# Nanobody design against a periplasmic protein from Pseudomonadota

Target, a periplasmic protein from Pseudomonadota (possibly one domain of it): MNIRTAFALCAIALSAAAAAYAKEIKIDANNTPYSEADAQKLAATAVGMGVKEPISLNGGSGSITVSGSSATQCVFKVGNGGALQIQGLNCK

Starting nanobody binder, numbered sequentially along the chain: QVQLQESGGGLVQAGGSLRLSCAASGRTFSISSIGWFRQAPGKEREFVAAINLRSGSTNYADSVKGRFTISRDNAKNTVYLQMNSLKPEDTAVYYCAADSGSDSLFLFPYWGQGTQVTVSS

A model of the two together, with the target as the first chain:
Amino acid sequence: MNIRTAFALCAIALSAAAAAYAKEIKIDANNTPYSEADAQKLAATAVGMGVKEPISLNGGSGSITVSGSSATQCVFKVGNGGALQIQGLNCK
Amino acid sequence: QVQLQESGGGLVQAGGSLRLSCAASGRTFSISSIGWFRQAPGKEREFVAAINLRSGSTNYADSVKGRFTISRDNAKNTVYLQMNSLKPEDTAVYYCAADSGSDSLFLFPYWGQGTQVTVSS
């Protein structure tokens, strides 16, 4: 499983990455301390719930509000700690 | 890449039952959670039920507790939503959604196309 096999796996991975890349969400504002990968998960969840790009992430005490160009907003309840731990989701 | 396909929707009389399926394909080994959501015409999409595939933990919206059951078939990468005692208010497009790499029941970046459930009185 060397460079030749790794190159073939890279070609397959590029195909998978291209499909995954098609889901990147445009985030215009993000005042949370979370990584870009975590911000993308929050945004993608909110878009699935009806929030439209471009996305704003606004961190508050114990929550993250995700909003965009549509009327729908999602509020994620977050736990105490450094890592993103979602304890609830409410979109309206 | 994760791809989700719902099936099992249809027309059913109030009081009846229906079982929805969510079949996952692609990089399915990384899927950590699968959930069901629904959206009635003119309403916001709402959470229905979710299952953590690593722990087996489940969560349900209050409006469906006791009537709906989420379960999984490990051999087929398929999650089911058994819907009993159906009401006209359950009429909606039902979507399955998935996450990979976390233990949260509230993050769902991957979404299916939806299946229509219509409950007639």
């Amino acid at each position: 499983m060397n460079i030749r096999t790794a190159f073939a796996l890279c070609a397959i991975a590029l195909s998978a990455a291209a499909a995954a890349y098609a889901k990147e969400i445009k985030i215009d504002a993000n005042n949370t301390p979370y990584s870009e990968a975590d911000a993308q998960k929050l945004a993608a969840t909110a878009v699935g719930m009806g929030v439209k790009e471009p996305i704003s992430l606004n961190g508050g005490s114990g929550s993250i509000t995700v909003s965009g160009s549509s009327a729908t907003q999602c509020v994620f309840k977050v736990g105490n700690g450094g890592a993103l731990q979602i304890q609830g989701l409410n979109c309206k | 890449q994760v791809q989700l396909q719902e099936s099992g929707g249809g027309l059913v009389q109030a009081g009846g039952s229906l079982r929805l399926s969510c079949a996952a394909s692609g990089r399915t080994f990384s899927i950590s959670s699968i959930g069901w959501f629904r959206q009635a015409p003119g309403k916001e999409r709402e959470f229905v039920a979710a299952i953590n595939l690593r722990s087996g933990s489940t969560n349900y919206a209050d409006s469906v507790k006791g009537r709906f059951t989420i379960s999984r078939d490990n051999a087929k990468n398929t999650v089911y939503l058994q819907m009993n005692s159906l009401k006209p208010e359950d009429t909606a497009v039902y979507y399955c959604a998935a996450d990979s790499g976390s233990d949260s029941l509230f993050l769902f970046p991957y979404w299916g196309q939806g299946t229509q459930v219509t409950v007639s009185s």

All structures, and all gains or losses in binding, are computed rather than measured.

## CDR3 along the target's helix and strand

The first candidate swaps F to T at position 106 and Y to E at position 110 of the binder. Predicted binding is greatly diminished, and the starting design stays. The binder's F106, in CDR3, lies against target I86, Q87, G88 and L89, while Y110 has no consistent contact. The candidate cannot be placed reliably on the target. Losing the broad ring is a plausible cause, but the two swaps are not separated.

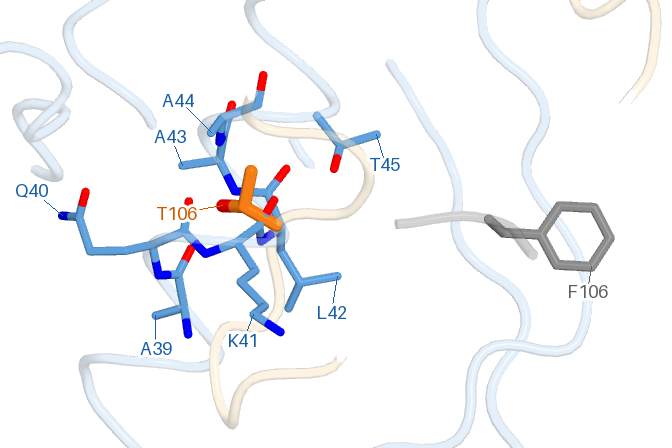
F to T at position 106, overlaid on the earlier pose near target A39 to T45, with the old side chain gray, the new one orange and target residues blue. Each close-up shows one of several predicted models, with close polar atoms joined by dashes; a bond that most other predictions lack is treated as absent in the text.

Three swaps are checked together: S to G at position 100, S to R at position 102 and P to M at position 109. They look like a major downgrade in predicted binding. All three original residues meet target K41: S100 through a backbone hydrogen bond, S102 glancingly and P109 by packing. No dependable pose emerges. An arginine near that lysine could be repelled, and the other swaps could loosen the loop.

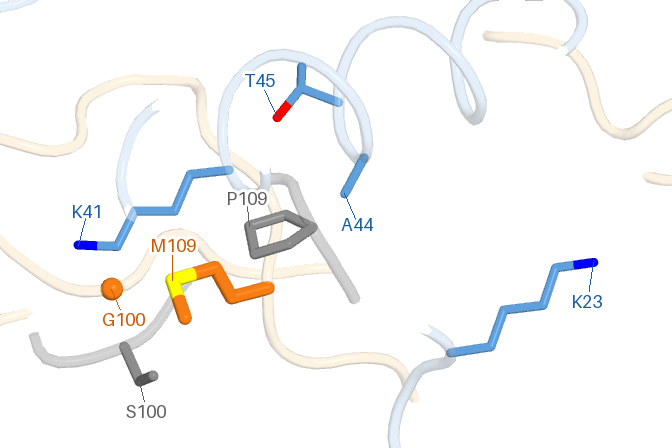
P to M at position 109 and S to G at position 100, with target K23, K41, A44 and T45.

Our model estimates that S to H at position 100, with G to I at position 101, diminishes binding. The binder's G101 only grazes target K41, next to the backbone hydrogen bond from S100. Both replacements are bulkier and may crowd this spot, though the pose is too uncertain to tell.

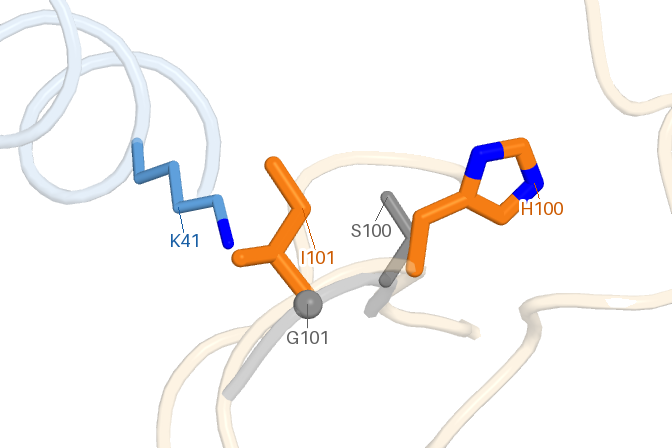
S to H at position 100 and G to I at position 101, overlaid on the earlier pose beside target K41.

The candidate with only P to E at position 109 has weaker predicted binding than the best design so far. Glutamate might seem a natural partner for target K41, but the proline's packing gives way to an unresolved pose. The lysine already forms a salt bridge with binder D99, and the rigid proline may be more useful than another charge.

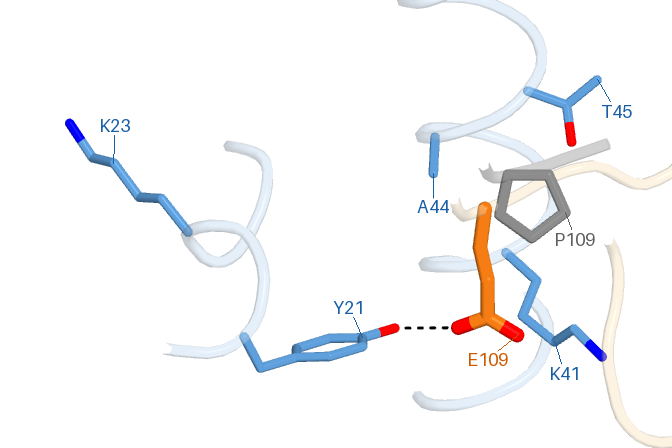
P to E at position 109, with target Y21, K23, K41, A44 and T45.

If S to T at position 100 is introduced, binding is expected to improve, and this becomes the best design so far. T100 makes the same backbone hydrogen bond to target K41 as the serine, so the contacts do not explain the gain. Threonine keeps the hydroxyl and adds a methyl branch, which may steady the loop.

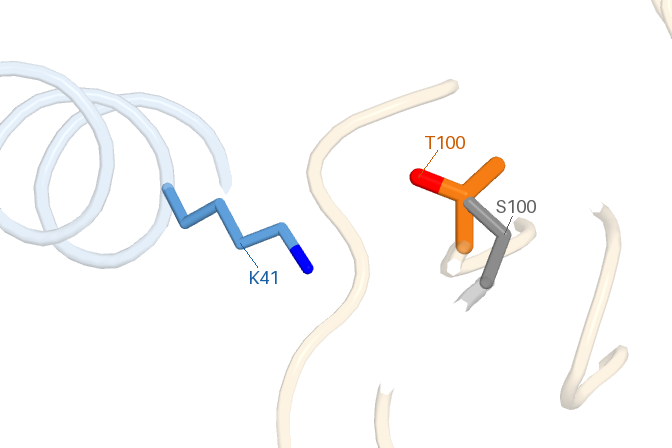
S to T at position 100, beside target K41.

Here F to Y at position 106 is examined on the T100 design. Predicted binding is essentially unaffected, and the phenylalanine stays. The tyrosine still rests on target I86 and Q87 but no longer on G88 and L89. Keeping an aromatic ring over the first pair appears to be enough to hold level.

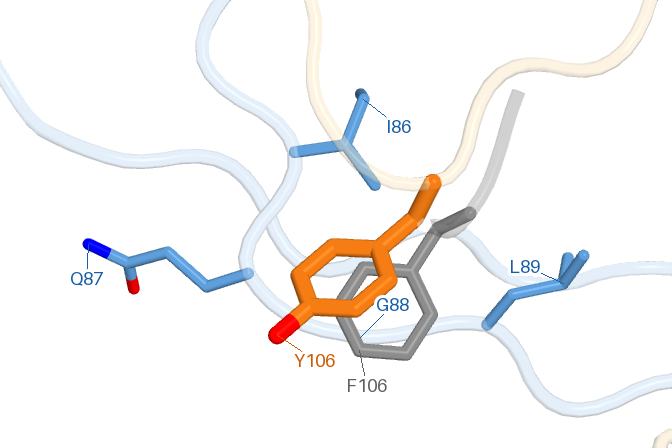
F to Y at position 106, with target I86, Q87, G88 and L89.

P to E at position 109, checked now with T100 in place, looks like a severe downgrade in computed binding. Packing between the proline and target K41 is again replaced by an uncertain pose. The threonine evidently does not make up for losing the proline.

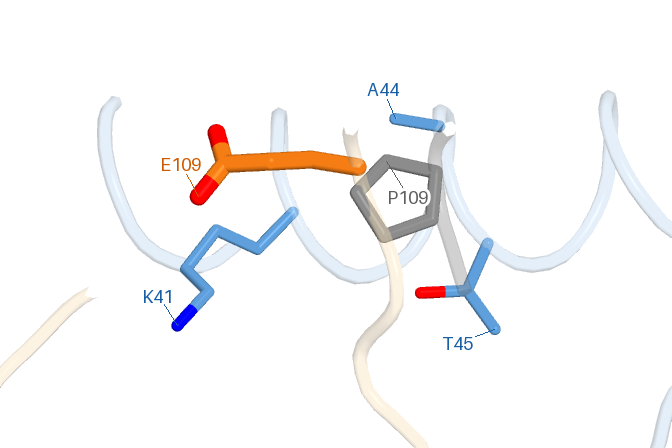
P to E at position 109, with target K41, A44 and T45.

## The middle of CDR3 and target I86

The model estimates that S to F at position 104 reduces binding. The binder's serine only brushes target I86, and the phenylalanine finds no lasting contact at all. Binder L107 picks up packing on target K41, but the ring itself adds hydrophobic bulk with no apparent partner.

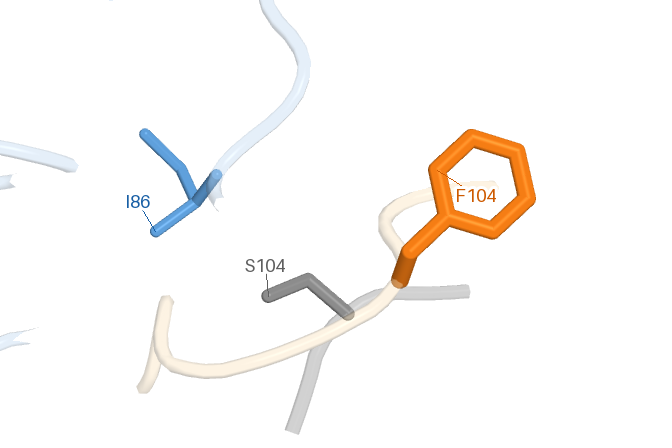
S to F at position 104, near target I86.

With R to T at position 27 and F to L at position 106, predicted binding is weaker than that of the best design so far. The binder's R27, in CDR1, has no regular contact with the target, whereas F106 covers target I86 to L89. The new pose is unreliable, and suspicion falls more naturally on the contacting residue.

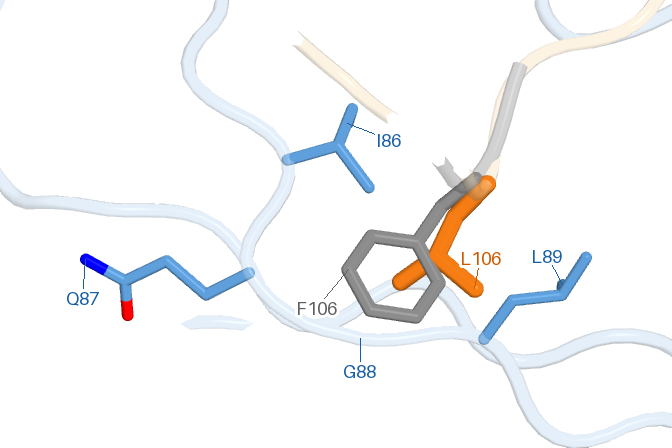
F to L at position 106, overlaid on the earlier pose with target I86, Q87, G88 and L89.

If F to L at position 106 is introduced alone, binding is also predicted to weaken, so this swap suffices for a loss. Again the binder has no clear placement. Leucine is hydrophobic but lacks a flat face, which suggests that the target's I86 to L89 stretch prefers a ring, as phenylalanine and tyrosine both offer.

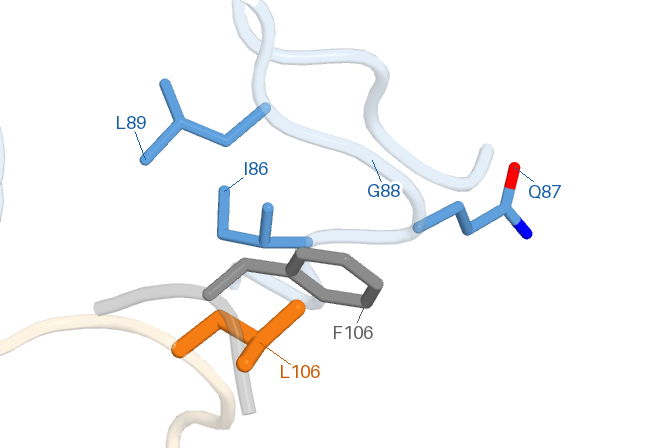
F to L at position 106, with target I86, Q87, G88 and L89.

This candidate combines R to A at position 27, S to G at position 102 and L to V at position 107. Predicted binding is enhanced, and all three swaps are carried forward. Binder position 27 stays out of contact, and position 102 still just grazes target K41. L107 packed against target L42, F76 and I86, while the shorter V107 sits against K41 and I86. Binder S104 also gains a hydrogen bond to the backbone of target I86. The loop may be seated better, but no single swap can take the credit.

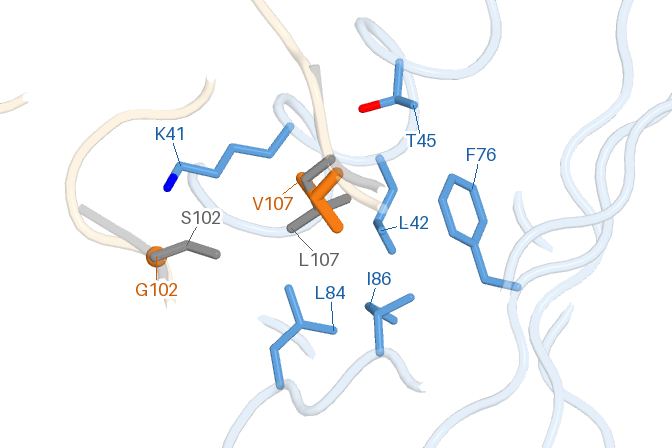
L to V at position 107 and S to G at position 102, with target K41, L42, T45, F76, L84 and I86.

A to R at position 27, S to F at position 104 and F to Y at position 108 together look like a large downgrade in modelled binding. The restored arginine makes no stable contact, and Y108 keeps the backbone hydrogen bond to target T45. F104 trades the serine's hydrogen bond for packing on target D38, L84 and I86, while binder F106 loses its contact with I86. The new ring may be competing with the existing one.

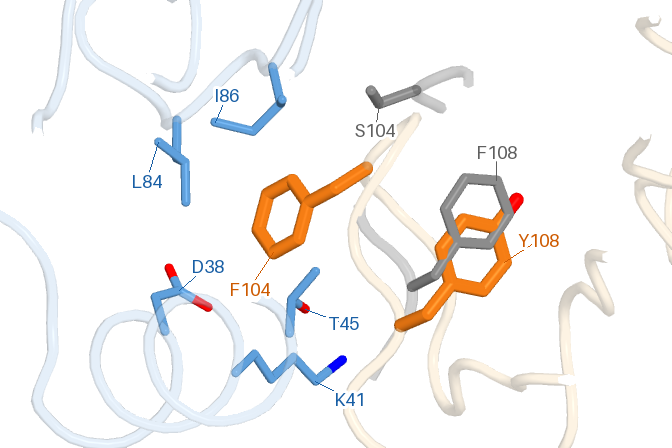
S to F at position 104 and F to Y at position 108, with target D38, K41, T45, L84 and I86.

By the model's estimate, S to F at position 104 alone also diminishes the binding of the best design so far. The ring reaches target Y34, D38 and I86, but the hydrogen bond to the I86 backbone disappears and the binder shifts. Phenylalanine here fares poorly whether or not it finds packing partners, which suggests that a small residue fits the loop better.

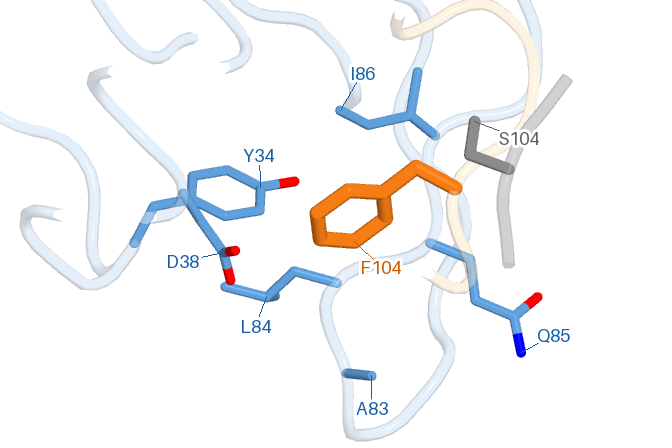
S to F at position 104, with the old binder overlaid on the new pose and target Y34, D38 and A83 to I86.

The candidate with G to W at position 102, F to A at position 106 and P to Q at position 109 has far weaker predicted binding. It puts a large ring where the binder barely met target K41, strips the ring from target I86 to L89 and removes the proline that leans on K41. No trustworthy pose results, and any of the three could contribute.

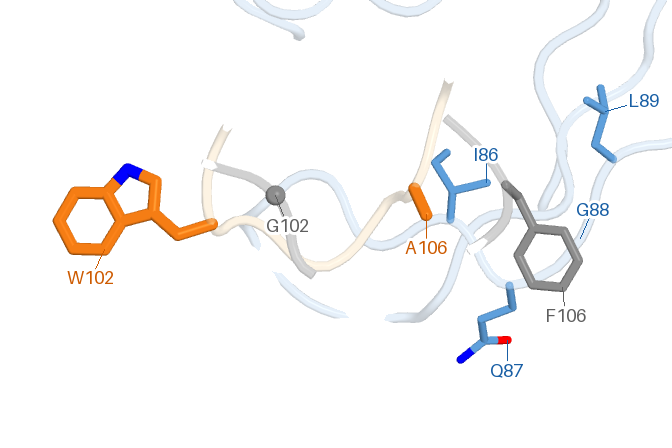
F to A at position 106 and G to W at position 102, overlaid on the earlier pose with target I86 to L89.

If T to V at position 100 and S to T at position 104 are introduced, binding is expected to weaken. V100 keeps the backbone hydrogen bond to target K41. T104 keeps the bond to the backbone of target I86 and adds packing on that residue. The contacts therefore do not account for the loss, which could come from either swap.

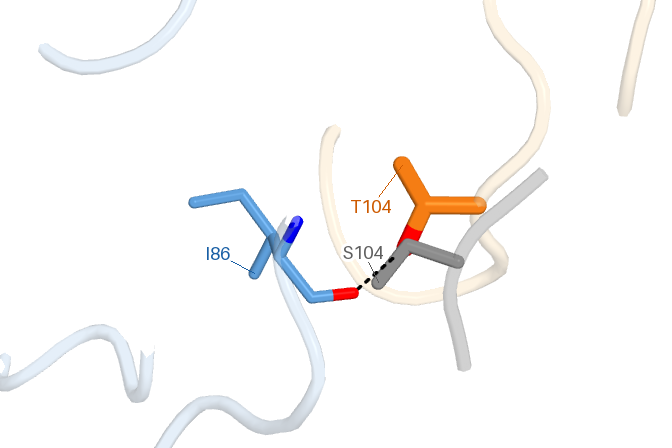
S to T at position 104, beside target I86.

Here L to G at position 105 is examined with F to Y at position 106. Predicted binding is enhanced, and the pair enters the best design so far. The binder's L105 had no steady partner, while G105 lightly touches target Q85 and I86 in a shifted pose. Y106 packs on target I86, Q87 and G88, gives up L89, and forms a backbone-to-backbone hydrogen bond with I86.

Binder S104 now packs on target L84 and replaces its earlier bond to I86 with a backbone-to-backbone one. Glycine's flexibility may let the loop lie along the target's main chain. The tyrosine alone was neutral in an earlier design, which points to the glycine or the combination, although the glycine is never tested alone.

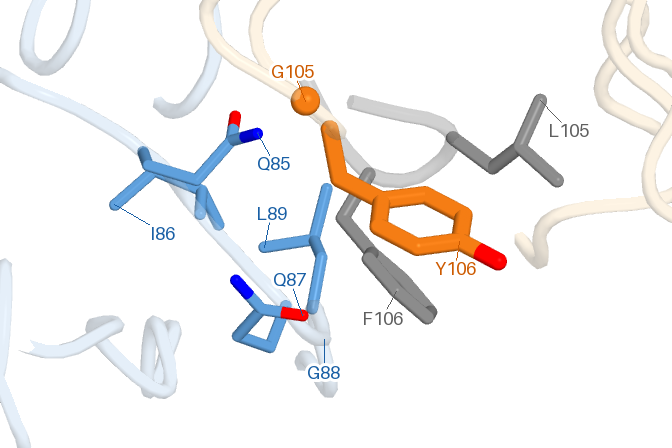
F to Y at position 106 and L to G at position 105, with target Q85 to L89.

## The flanks of the CDR3 contact

V to S at position 107 looks like a steep downgrade in predicted binding. In the best design so far, the valine nestles among target K41, L84 and I86, and with serine the binder has no convincing pose. A small polar group is probably a poor match for two hydrophobic side chains and the aliphatic stem of a lysine.

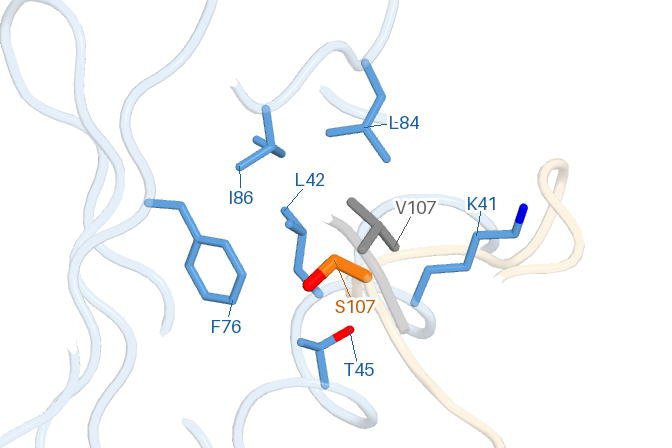
V to S at position 107, overlaid on the earlier pose with target K41, L42, T45, F76, L84 and I86.

The model estimates that D to V at position 103, with Y to F at position 110, greatly diminishes binding, so neither is kept. The binder's D103 only skims target L84 and Q85, and Y110 has no persistent contact, yet the pose becomes uncertain. Those contacts explain little, and one or both residues may instead support the loop's shape.

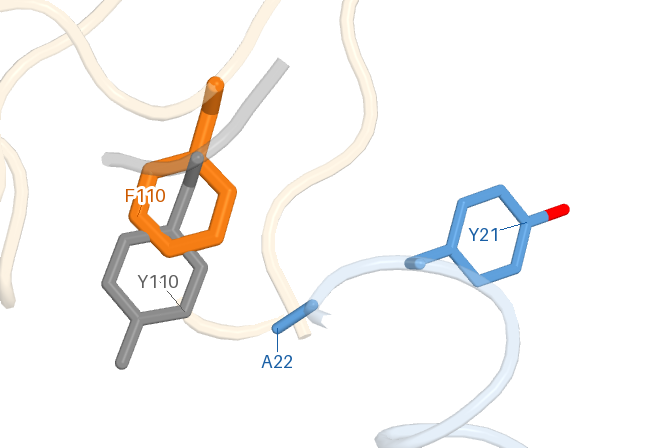
Y to F at position 110, with target Y21 and A22.

## The overall best design and its interface

The overall best design carries A27, T100, G102, G105, Y106 and V107: QVQLQESGGGLVQAGGSLRLSCAASGATFSISSIGWFRQAPGKEREFVAAINLRSGSTNYADSVKGRFTISRDNAKNTVYLQMNSLKPEDTAVYYCAADTGGDSGYVFPYWGQGTQVTVSS

Its predicted binding is far better than that of the starting design, and the modelled interface is moderately confident.

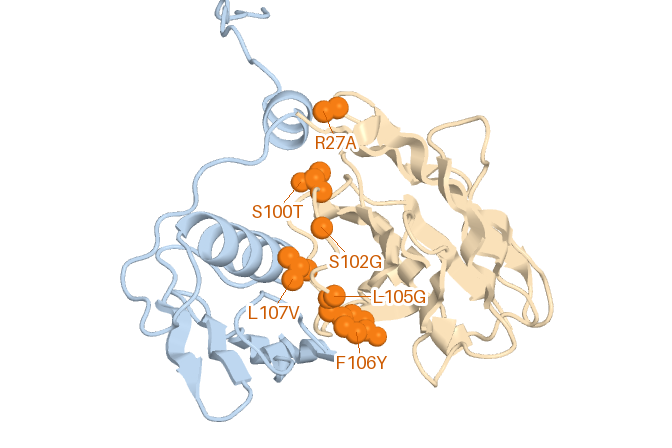
The whole final complex, with the target pale blue, the binder pale orange and the side chains that differ from the start as orange spheres.

The predictions favor a CDR3 that spans the target's K41 helix and the stretch from L84 to G88. At target K41, the binder supplies an acid (D99), a backbone hydrogen bond (position 100, where threonine is preferred to serine) and a proline for packing (P109). The backbone of binder F108 bonds to target T45.

Around target I86, the predictions favor a small serine at binder position 104, glycine at 105 and an aromatic ring at 106, with 104 and 106 bonding to the target's main chain. Position 107 calls for a hydrophobic side chain, valine in the best design.

The binder's framework completes the interface. F37, R45 and W111 pack on target M49, R45 and W111 also meet target G48, and E44 bonds to target T72 and packs on K92. These positions are never varied, so their preferences are unknown.

The predictions argue against phenylalanine at binder position 104, a non-aromatic residue at 106, serine at 107 and glutamate at 109. Bulky residues at 100 to 102, and swaps at 103 and 110, fare poorly too, but are tested only in combination. Extra packing is not enough by itself, since some candidates gain it and still lose predicted binding.